# Minibinder variants against a DUF1667 domain-containing protein

This site posed the problem of covering exposed hydrophobic side chains while accommodating the charged groups around them. On the target, a DUF1667 domain-containing protein from Bacillota, leucines on a short strand and a helix lay among arginines, lysines and aspartates. All structures and outcomes described here were computed, and none was tested experimentally.

Target sequence: MLEEKQIICINCPMGCRMTVGVDDGKVVSVQGNTCKRGEEFACQEAVEPMRILTSLMRVEGRDKPFSVKTSAPVPKRILLACARQIADHPVRKEQLPIHIGDVVIADVCGSGADVISTQEV

Starting binder: SPYDGLTVDEVNRLFKEAAEKLMSEIENSGLSPKEISKKYDEFVAFEKYIFTKGEEHEAAKAANG

Predicted starting complex, target first:
Amino acid sequence: MLEEKQIICINCPMGCRMTVGVDDGKVVSVQGNTCKRGEEFACQEAVEPMRILTSLMRVEGRDKPFSVKTSAPVPKRILLACARQIADHPVRKEQLPIHIGDVVIADVCGSGADVISTQEV
Amino acid sequence: SPYDGLTVDEVNRLFKEAAEKLMSEIENSGLSPKEISKKYDEFVAFEKYIFTKGEEHEAAKAANG
């Protein structure tokens, strides 16, 4: 089924408005782009929006939280499920030390992306 | 409720803002360990509340087509 989607590029301050034609999950046209980065963003957004999730976690028995993020963008459709898994996931003292880039949750919500630390813990 | 009708993108923005605010307070305000622990618990409660609001919005949108 052919659809048209209106997408605003986020890669530069121009905020180019693009019209993307999608047929059966495939991009068949892009109009309104001024650069290749905008075209690439529009194609991905039109097919499946992807987002980085950032949050905080806390090691059991400690008071101070540490920052985490997904190692790669995850589908927007599962973003809230990923956020809930992070909020409910216990971080055991046995995982210490945790270095920047270390995996805290592998394959979050079956996405293929990990939840990684952005801090030394 | 000021959080009715939150989209997934708005929820994600609020998560990032709340996380950044809490870490800034921890770094800059001389909070005790007990105060930090309380604020983190409030952050988690806030997160879970706005997850629910985002899920309700998505469910309502799917039901309407």
């Amino acid at each position: 089924m052919l659809e048209e989607k209106q997408i605003i590029c986020i890669n530069c301050p121009m905020g180019c408005r693009m019209t993307v034609g999608v047929d059966d999950g495939k991009v068949v046209s892009v109009q309104g782009n001024t650069c290749k980065r905008g075209e690439e963003f529009a194609c991905q957004e039109a097919v499946e929006p992807m987002r980085i999730l950032t949050s905080l976690m806390r090691v059991e028995g400690r008071d101070k939280p540490f920052s985490v993020k997904t190692s790669a963008p995850v589908p927007k459709r599962i973003l809230l499920a990923c956020a809930r898994q992070i909020a409910d996931h216990p971080v055991r003292k046995e995982q210490l030390p945790i270095h920047i880039g270390d995996v805290v949750i592998a394959d979050v919500c079956g996405s293929g992306a990990d939840v990684i630390s952005t801090q030394e813990v | 409720s000021p959080y009715d009708g939150l989209t997934v993108d708005e929820v994600n923005r609020l998560f990032k803002e709340a996380a950044e605010k809490l870490m800034s307070e921890i770094e800059n305000s001389g909070l005790s360990p007990k105060e930090i622990s309380k604020k983190y618990d409030e952050f988690v409660a806030f997160e879970k509340y706005i997850f629910t609001k985002g899920e309700e919005h998505e469910a309502a949108k799917a039901a309407n087509g």

The 65-residue binder met the site with two helices. Each variant was made from the best design so far, called the baseline, and compared with it.

Variant 1. Changing phenylalanine 43 to isoleucine and glutamate 47 to phenylalanine sharply reduced predicted binding. On binder helix 2, Phe43 had rested against target Leu56, while Glu47 had grazed target Ser55 and Ala87. The variant could not be placed reliably, and neither edit could be blamed alone.

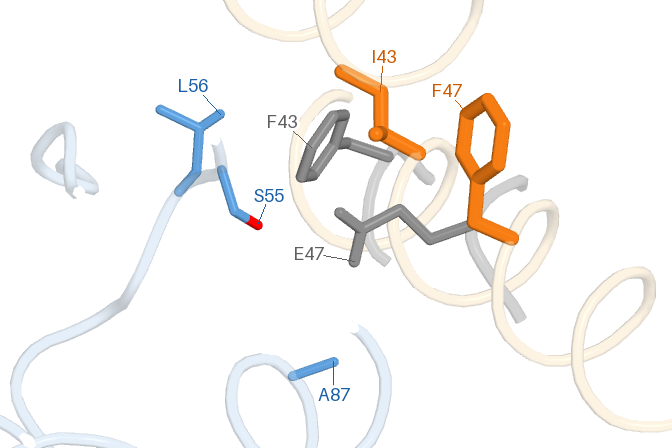
Phenylalanine 43 to isoleucine and glutamate 47 to phenylalanine, with old side chains gray, new ones orange, and target Ser55, Leu56 and Ala87 blue. Only one of the repeated predictions is pictured each time, with dashes for its possible hydrogen bonds; some don't hold up in repeat predictions, and the text doesn't count them.

Variant 2. With isoleucine 26 to glutamate and tyrosine 40 to phenylalanine, predicted affinity rose. On helix 1, position 26 traded packing against target Lys64 and Pro65 for a salt bridge to that lysine, plausibly a better match for its charge. Binder Phe40 kept the tyrosine's partners. Both edits entered the baseline.

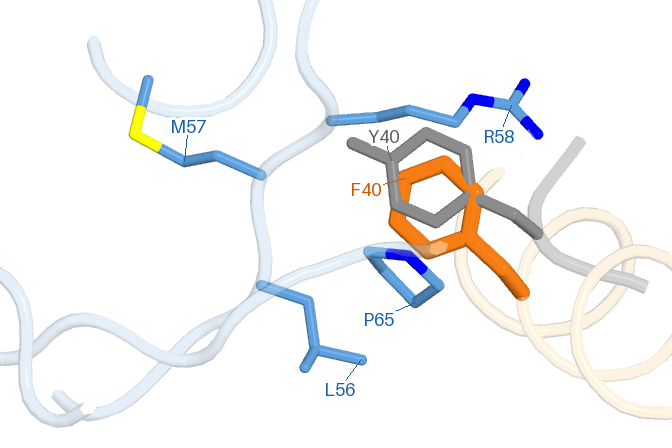
Tyrosine 40 to phenylalanine, beside target Leu56, Met57, Arg58 and Pro65.

Variant 3. Valine 8 to aspartate with isoleucine 50 to valine was predicted to destabilize the complex greatly. Binder Val8 had nestled against target Lys76, Leu79 and Leu80, and binder Ile50 also met that last leucine. No dependable arrangement emerged, perhaps because a carboxylate and a shortened side chain covered this hydrophobic patch poorly.

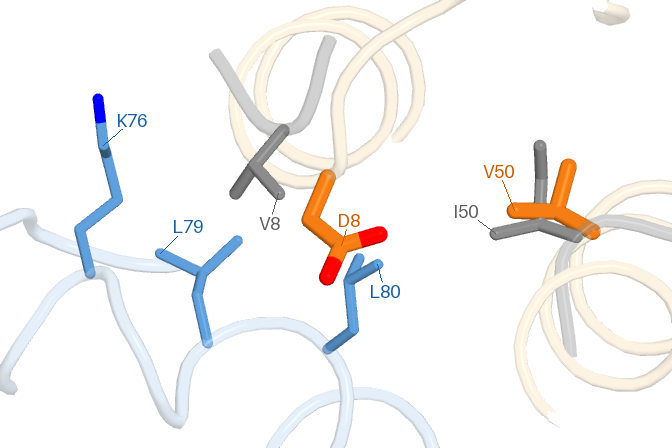
Valine 8 to aspartate and isoleucine 50 to valine, overlaid on the baseline pose with target Lys76, Leu79 and Leu80.

Variant 4. Reverting phenylalanine 40 to tyrosine improved predicted binding. Both rings lay against target Leu56, Met57, Arg58 and Pro65, so the contacts did not explain the hydroxyl's advantage. This became the baseline, whose only difference from the start was Glu26, isolating that edit as favorable.

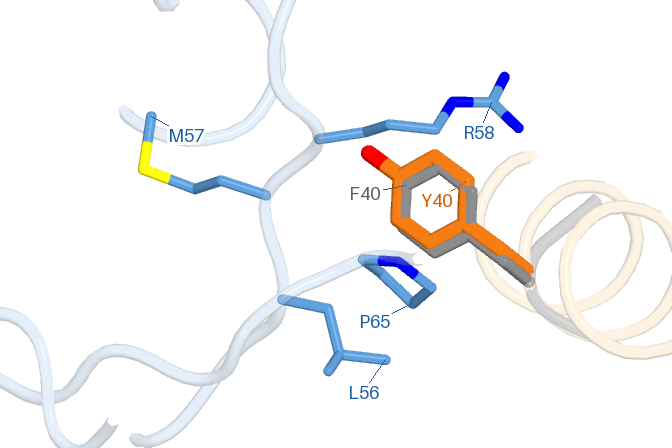
Phenylalanine 40 to tyrosine, beside target Leu56, Met57, Arg58 and Pro65.

Variant 5. Leucine 22 to alanine plus glutamate 47 to phenylalanine was expected to give a much weaker binder. In the baseline, Leu22 covered target Leu56 and Pro65, and Glu47 hydrogen-bonded to target Ser55. The variant's position was uncertain, but alanine offers less surface and a phenyl ring cannot make that bond.

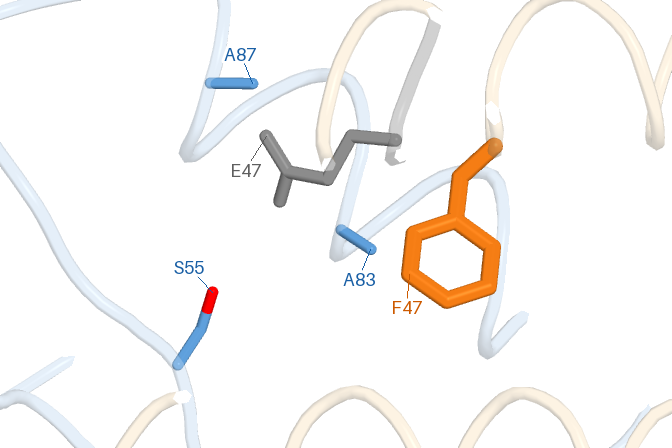
Glutamate 47 to phenylalanine, near target Ser55, Ala83 and Ala87.

Variant 6. After glutamate 20 to histidine and methionine 23 to leucine, predicted affinity fell. Binder position 20 made no lasting contact in either form. Binder Leu23 still met target Leu56, Ser67 and Gln119 but lost Pro65 and Phe66, suggesting that methionine's longer, flexible chain fitted better.

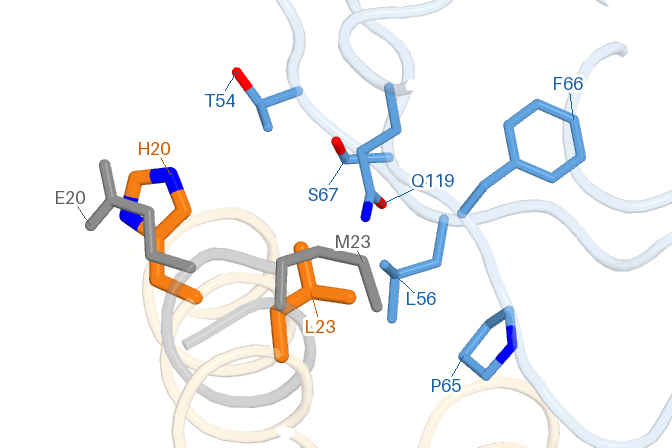
Glutamate 20 to histidine and methionine 23 to leucine, with target Leu56, Pro65, Phe66, Ser67 and Gln119.

Variant 7. Changing tyrosine 40 to leucine caused a large drop in predicted affinity. The binder's ring had spanned target Leu56, Met57, Arg58 and Pro65, and without it no convincing complex formed. Since phenylalanine had preserved those contacts, this surface probably called for a broad aromatic side chain.

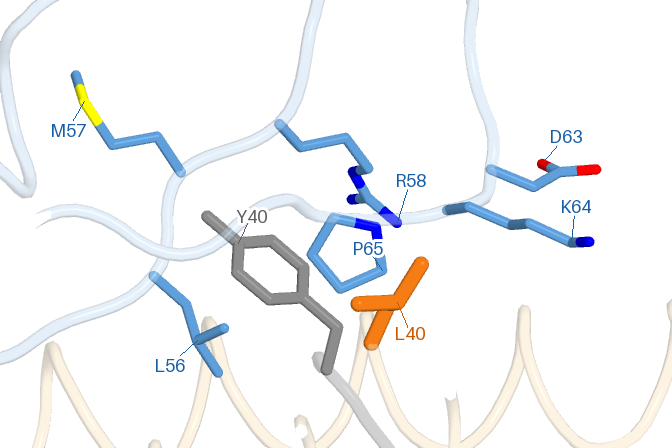
Tyrosine 40 to leucine, overlaid on the baseline pose with target Leu56, Met57, Arg58 and Pro65.

Variant 8. Together, asparagine 12 to histidine and methionine 23 to tyrosine greatly reduced predicted binding. Binder Asn12 had hydrogen-bonded to the backbone of target Ile52, and binder Met23 had lain against target Leu56 and nearby residues. Either ring may have been too bulky, though no reliable pose was available to show it.

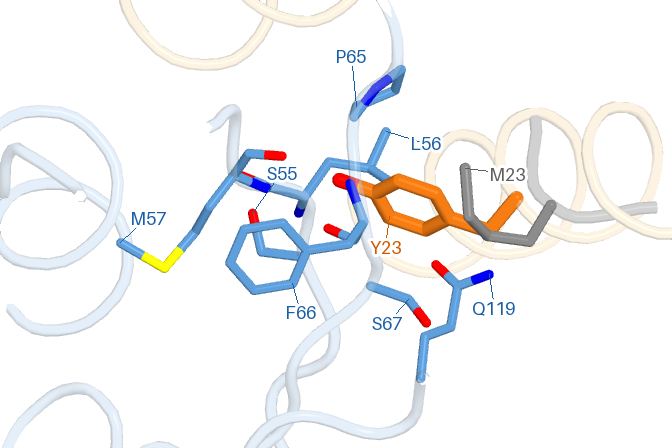
Methionine 23 to tyrosine, overlaid on the baseline pose with target Leu56, Pro65, Phe66, Ser67 and Gln119.

Variant 9. Methionine 23 to histidine was predicted to destabilize the complex. The histidine gained a hydrogen bond to target Gln119 but gave up target Leu56, Pro65, Phe66 and Ser67. The polar contact apparently did not repay the lost packing.

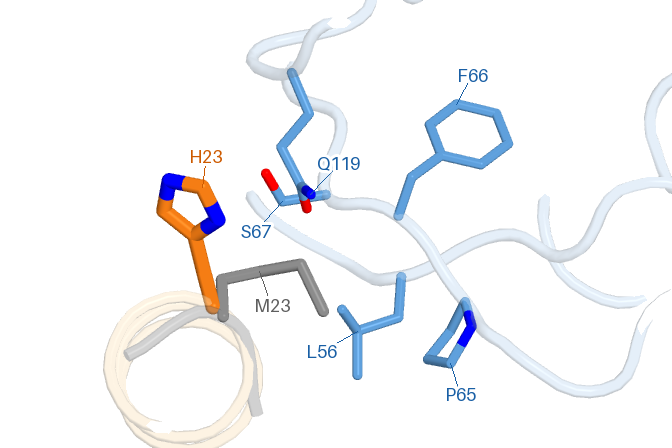
Methionine 23 to histidine, among target Leu56, Pro65, Phe66, Ser67 and Gln119.

Variant 10. With asparagine 12 to threonine, predicted affinity fell steeply, and the binder had no well-defined placement. The asparagine had touched target Leu79 while bonding to the backbone of target Ile52. Threonine is also polar, but its shorter, branched side chain probably could not reach that backbone.

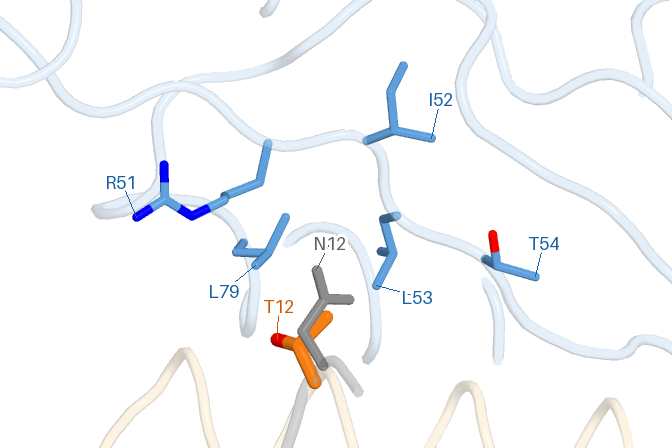
Asparagine 12 to threonine, overlaid on the baseline pose with target Ile52 and Leu79.

Variant 11. The design carrying lysine 16 to arginine and phenylalanine 43 to glutamine was expected to be a far weaker binder. Lys16 of the binder had leaned on target Thr54, and Phe43 on target Leu56. New contacts could not be assigned. As in variant 1, losing the ring may have mattered, but it was never removed alone.

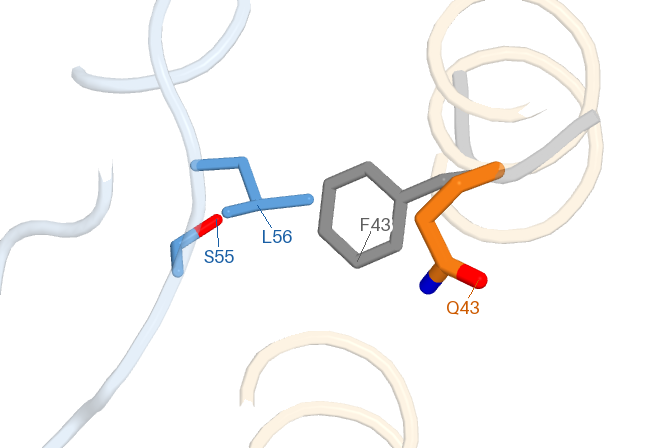
Phenylalanine 43 to glutamine, near target Ser55 and Leu56.

Variant 12. Tyrosine 40 to phenylalanine with isoleucine 50 to leucine strongly reduced predicted binding. The ring kept its partners, whereas binder position 50 lost hold of target Leu80, as did binder Tyr3. The penalty exceeded the gap between the rings in variant 4, suggesting that the leucine added to it.

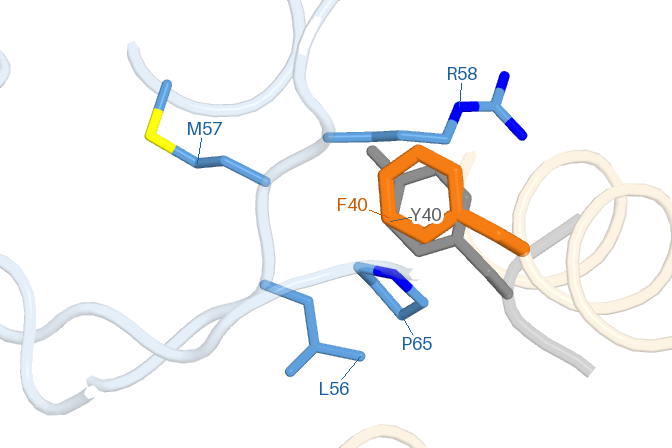
Tyrosine 40 to phenylalanine, with target Leu56, Met57, Arg58 and Pro65.

Variant 13. Lysine 16 to tyrosine and alanine 19 to glycine, both on helix 1, were predicted to destabilize the complex severely. Their respective contacts with target Thr54 and Leu56 became marginal, and binder Asn12 lost its bond to the target backbone. The helix may have sat less snugly along the strand.

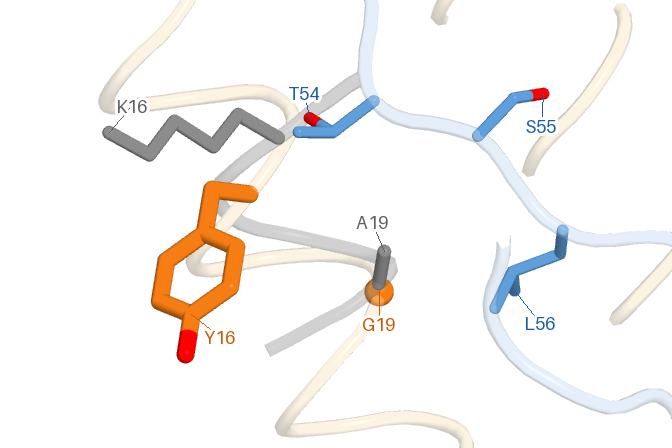
Lysine 16 to tyrosine and alanine 19 to glycine, beside target Thr54, Ser55 and Leu56.

Variant 14. On changing valine 11 to methionine and alanine 19 to leucine, predicted affinity dropped sharply. Binder Val11 had only brushed target Leu80, while binder Ala19 sat against target Leu56. No trustworthy pose resulted, possibly because one or both larger side chains crowded the interface.

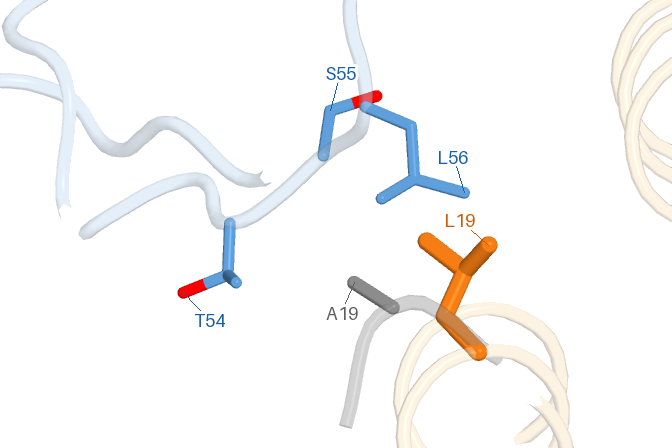
Alanine 19 to leucine, near target Thr54, Ser55 and Leu56.

Variant 15. Alanine 19 to aspartate alone greatly reduced predicted binding and left the arrangement unresolved. A charge replaced the methyl group that had met target Leu56. Taken with the paired glycine and leucine edits, this suggested a position suited to a small, nonpolar side chain.

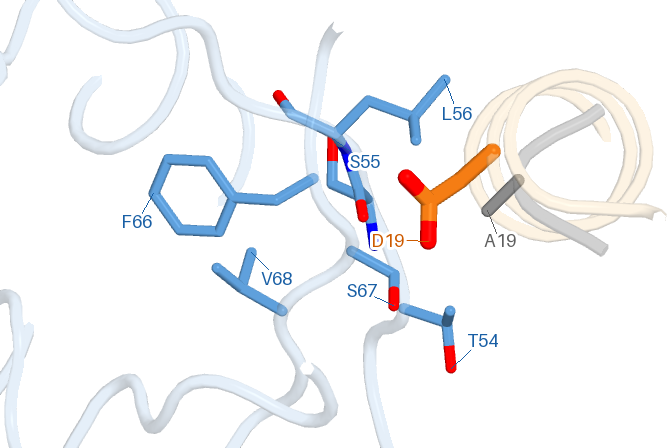
Alanine 19 to aspartate, overlaid on the baseline pose with target Thr54, Ser55 and Leu56.

Variant 16. Aspartate 41 to glutamine was expected to yield a much weaker binder. This helix 2 aspartate had formed a salt bridge with target Arg58. The neutral glutamine found no steady partner and the binder shifted, implying that the charge pair helped hold it in register.

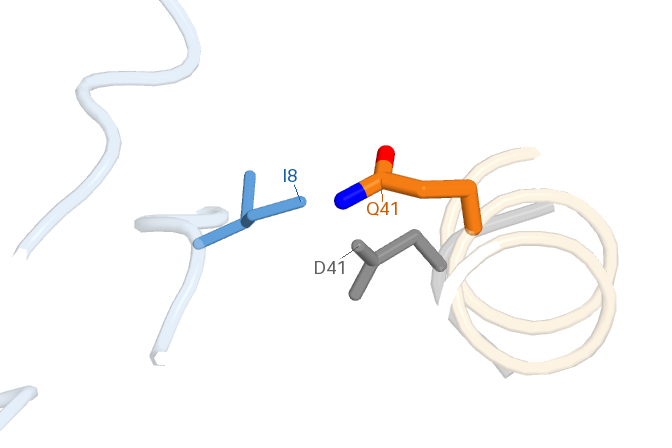
Aspartate 41 to glutamine, with the baseline binder overlaid on the new pose and target Ile8 drawn.

Variant 17. With serine 37 to asparagine, predicted affinity declined. Both versions of this helix 2 residue hydrogen-bonded to target Arg58 and touched target Asp63, and binder Phe51 gained a backbone hydrogen bond with target Arg84. The contacts did not account for the decline.

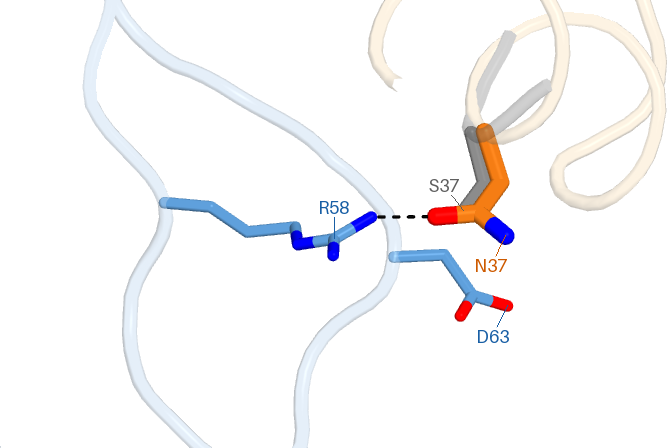
Serine 37 to asparagine, beside target Arg58 and Asp63.

Variant 18. Phenylalanine 15 to isoleucine and phenylalanine 51 to isoleucine were together predicted to stabilize the complex. Binder position 15 switched from target Leu80 to Ser55, while position 51 kept target Ala83 and Arg84 but lost Ala87. Binder Val11, Ala19 and Ser37 gained contacts as Tyr3 and Met23 lost some. Smaller side chains may have let the helices settle differently. Both edits were kept.

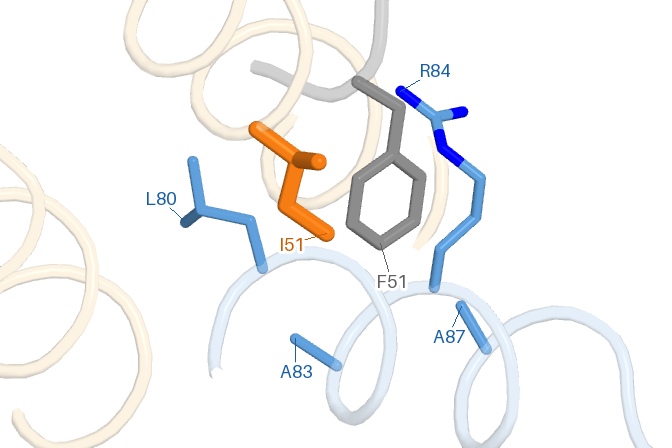
Phenylalanine 51 to isoleucine, near target Leu80, Ala83, Arg84 and Ala87.

Variant 18 was the best design overall, with predicted binding far stronger than at the start. It carried isoleucine 26 to glutamate and both phenylalanine to isoleucine edits at positions 15 and 51.

Final binder: SPYDGLTVDEVNRLIKEAAEKLMSEEENSGLSPKEISKKYDEFVAFEKYIITKGEEHEAAKAANG

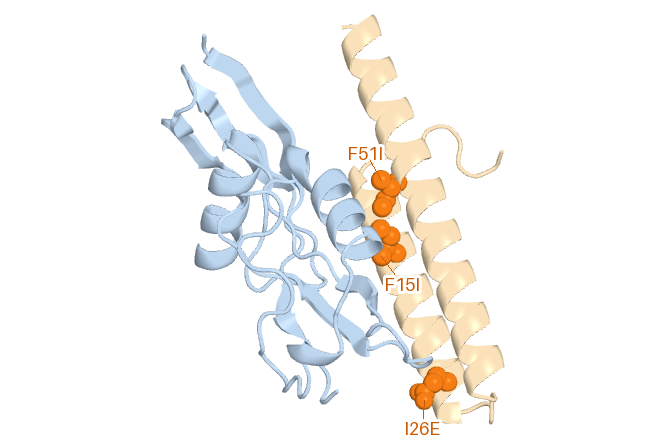
The final complex, with the target pale blue, the binder pale orange and side chains that differ from the start as orange spheres.

The predictions favored a closely fitted hydrophobic cover for target Leu56 and its neighbors: an aromatic ring at binder position 40, preferably tyrosine, a small alanine at 19 and a flexible methionine at 23. Paired edits gave less direct support for keeping binder Val8, Leu22, Phe43, Glu47 and Ile50, and for isoleucines at 15 and 51.

Around that core, they favored binder Asn12 for the backbone of target Ile52, binder Asp41 and Ser37 for target Arg58, and binder Glu26 for target Lys64. They disfavored a negative charge at binder position 19, loss of the ring at 40, a shorter side chain at 12 and a neutral replacement at 41.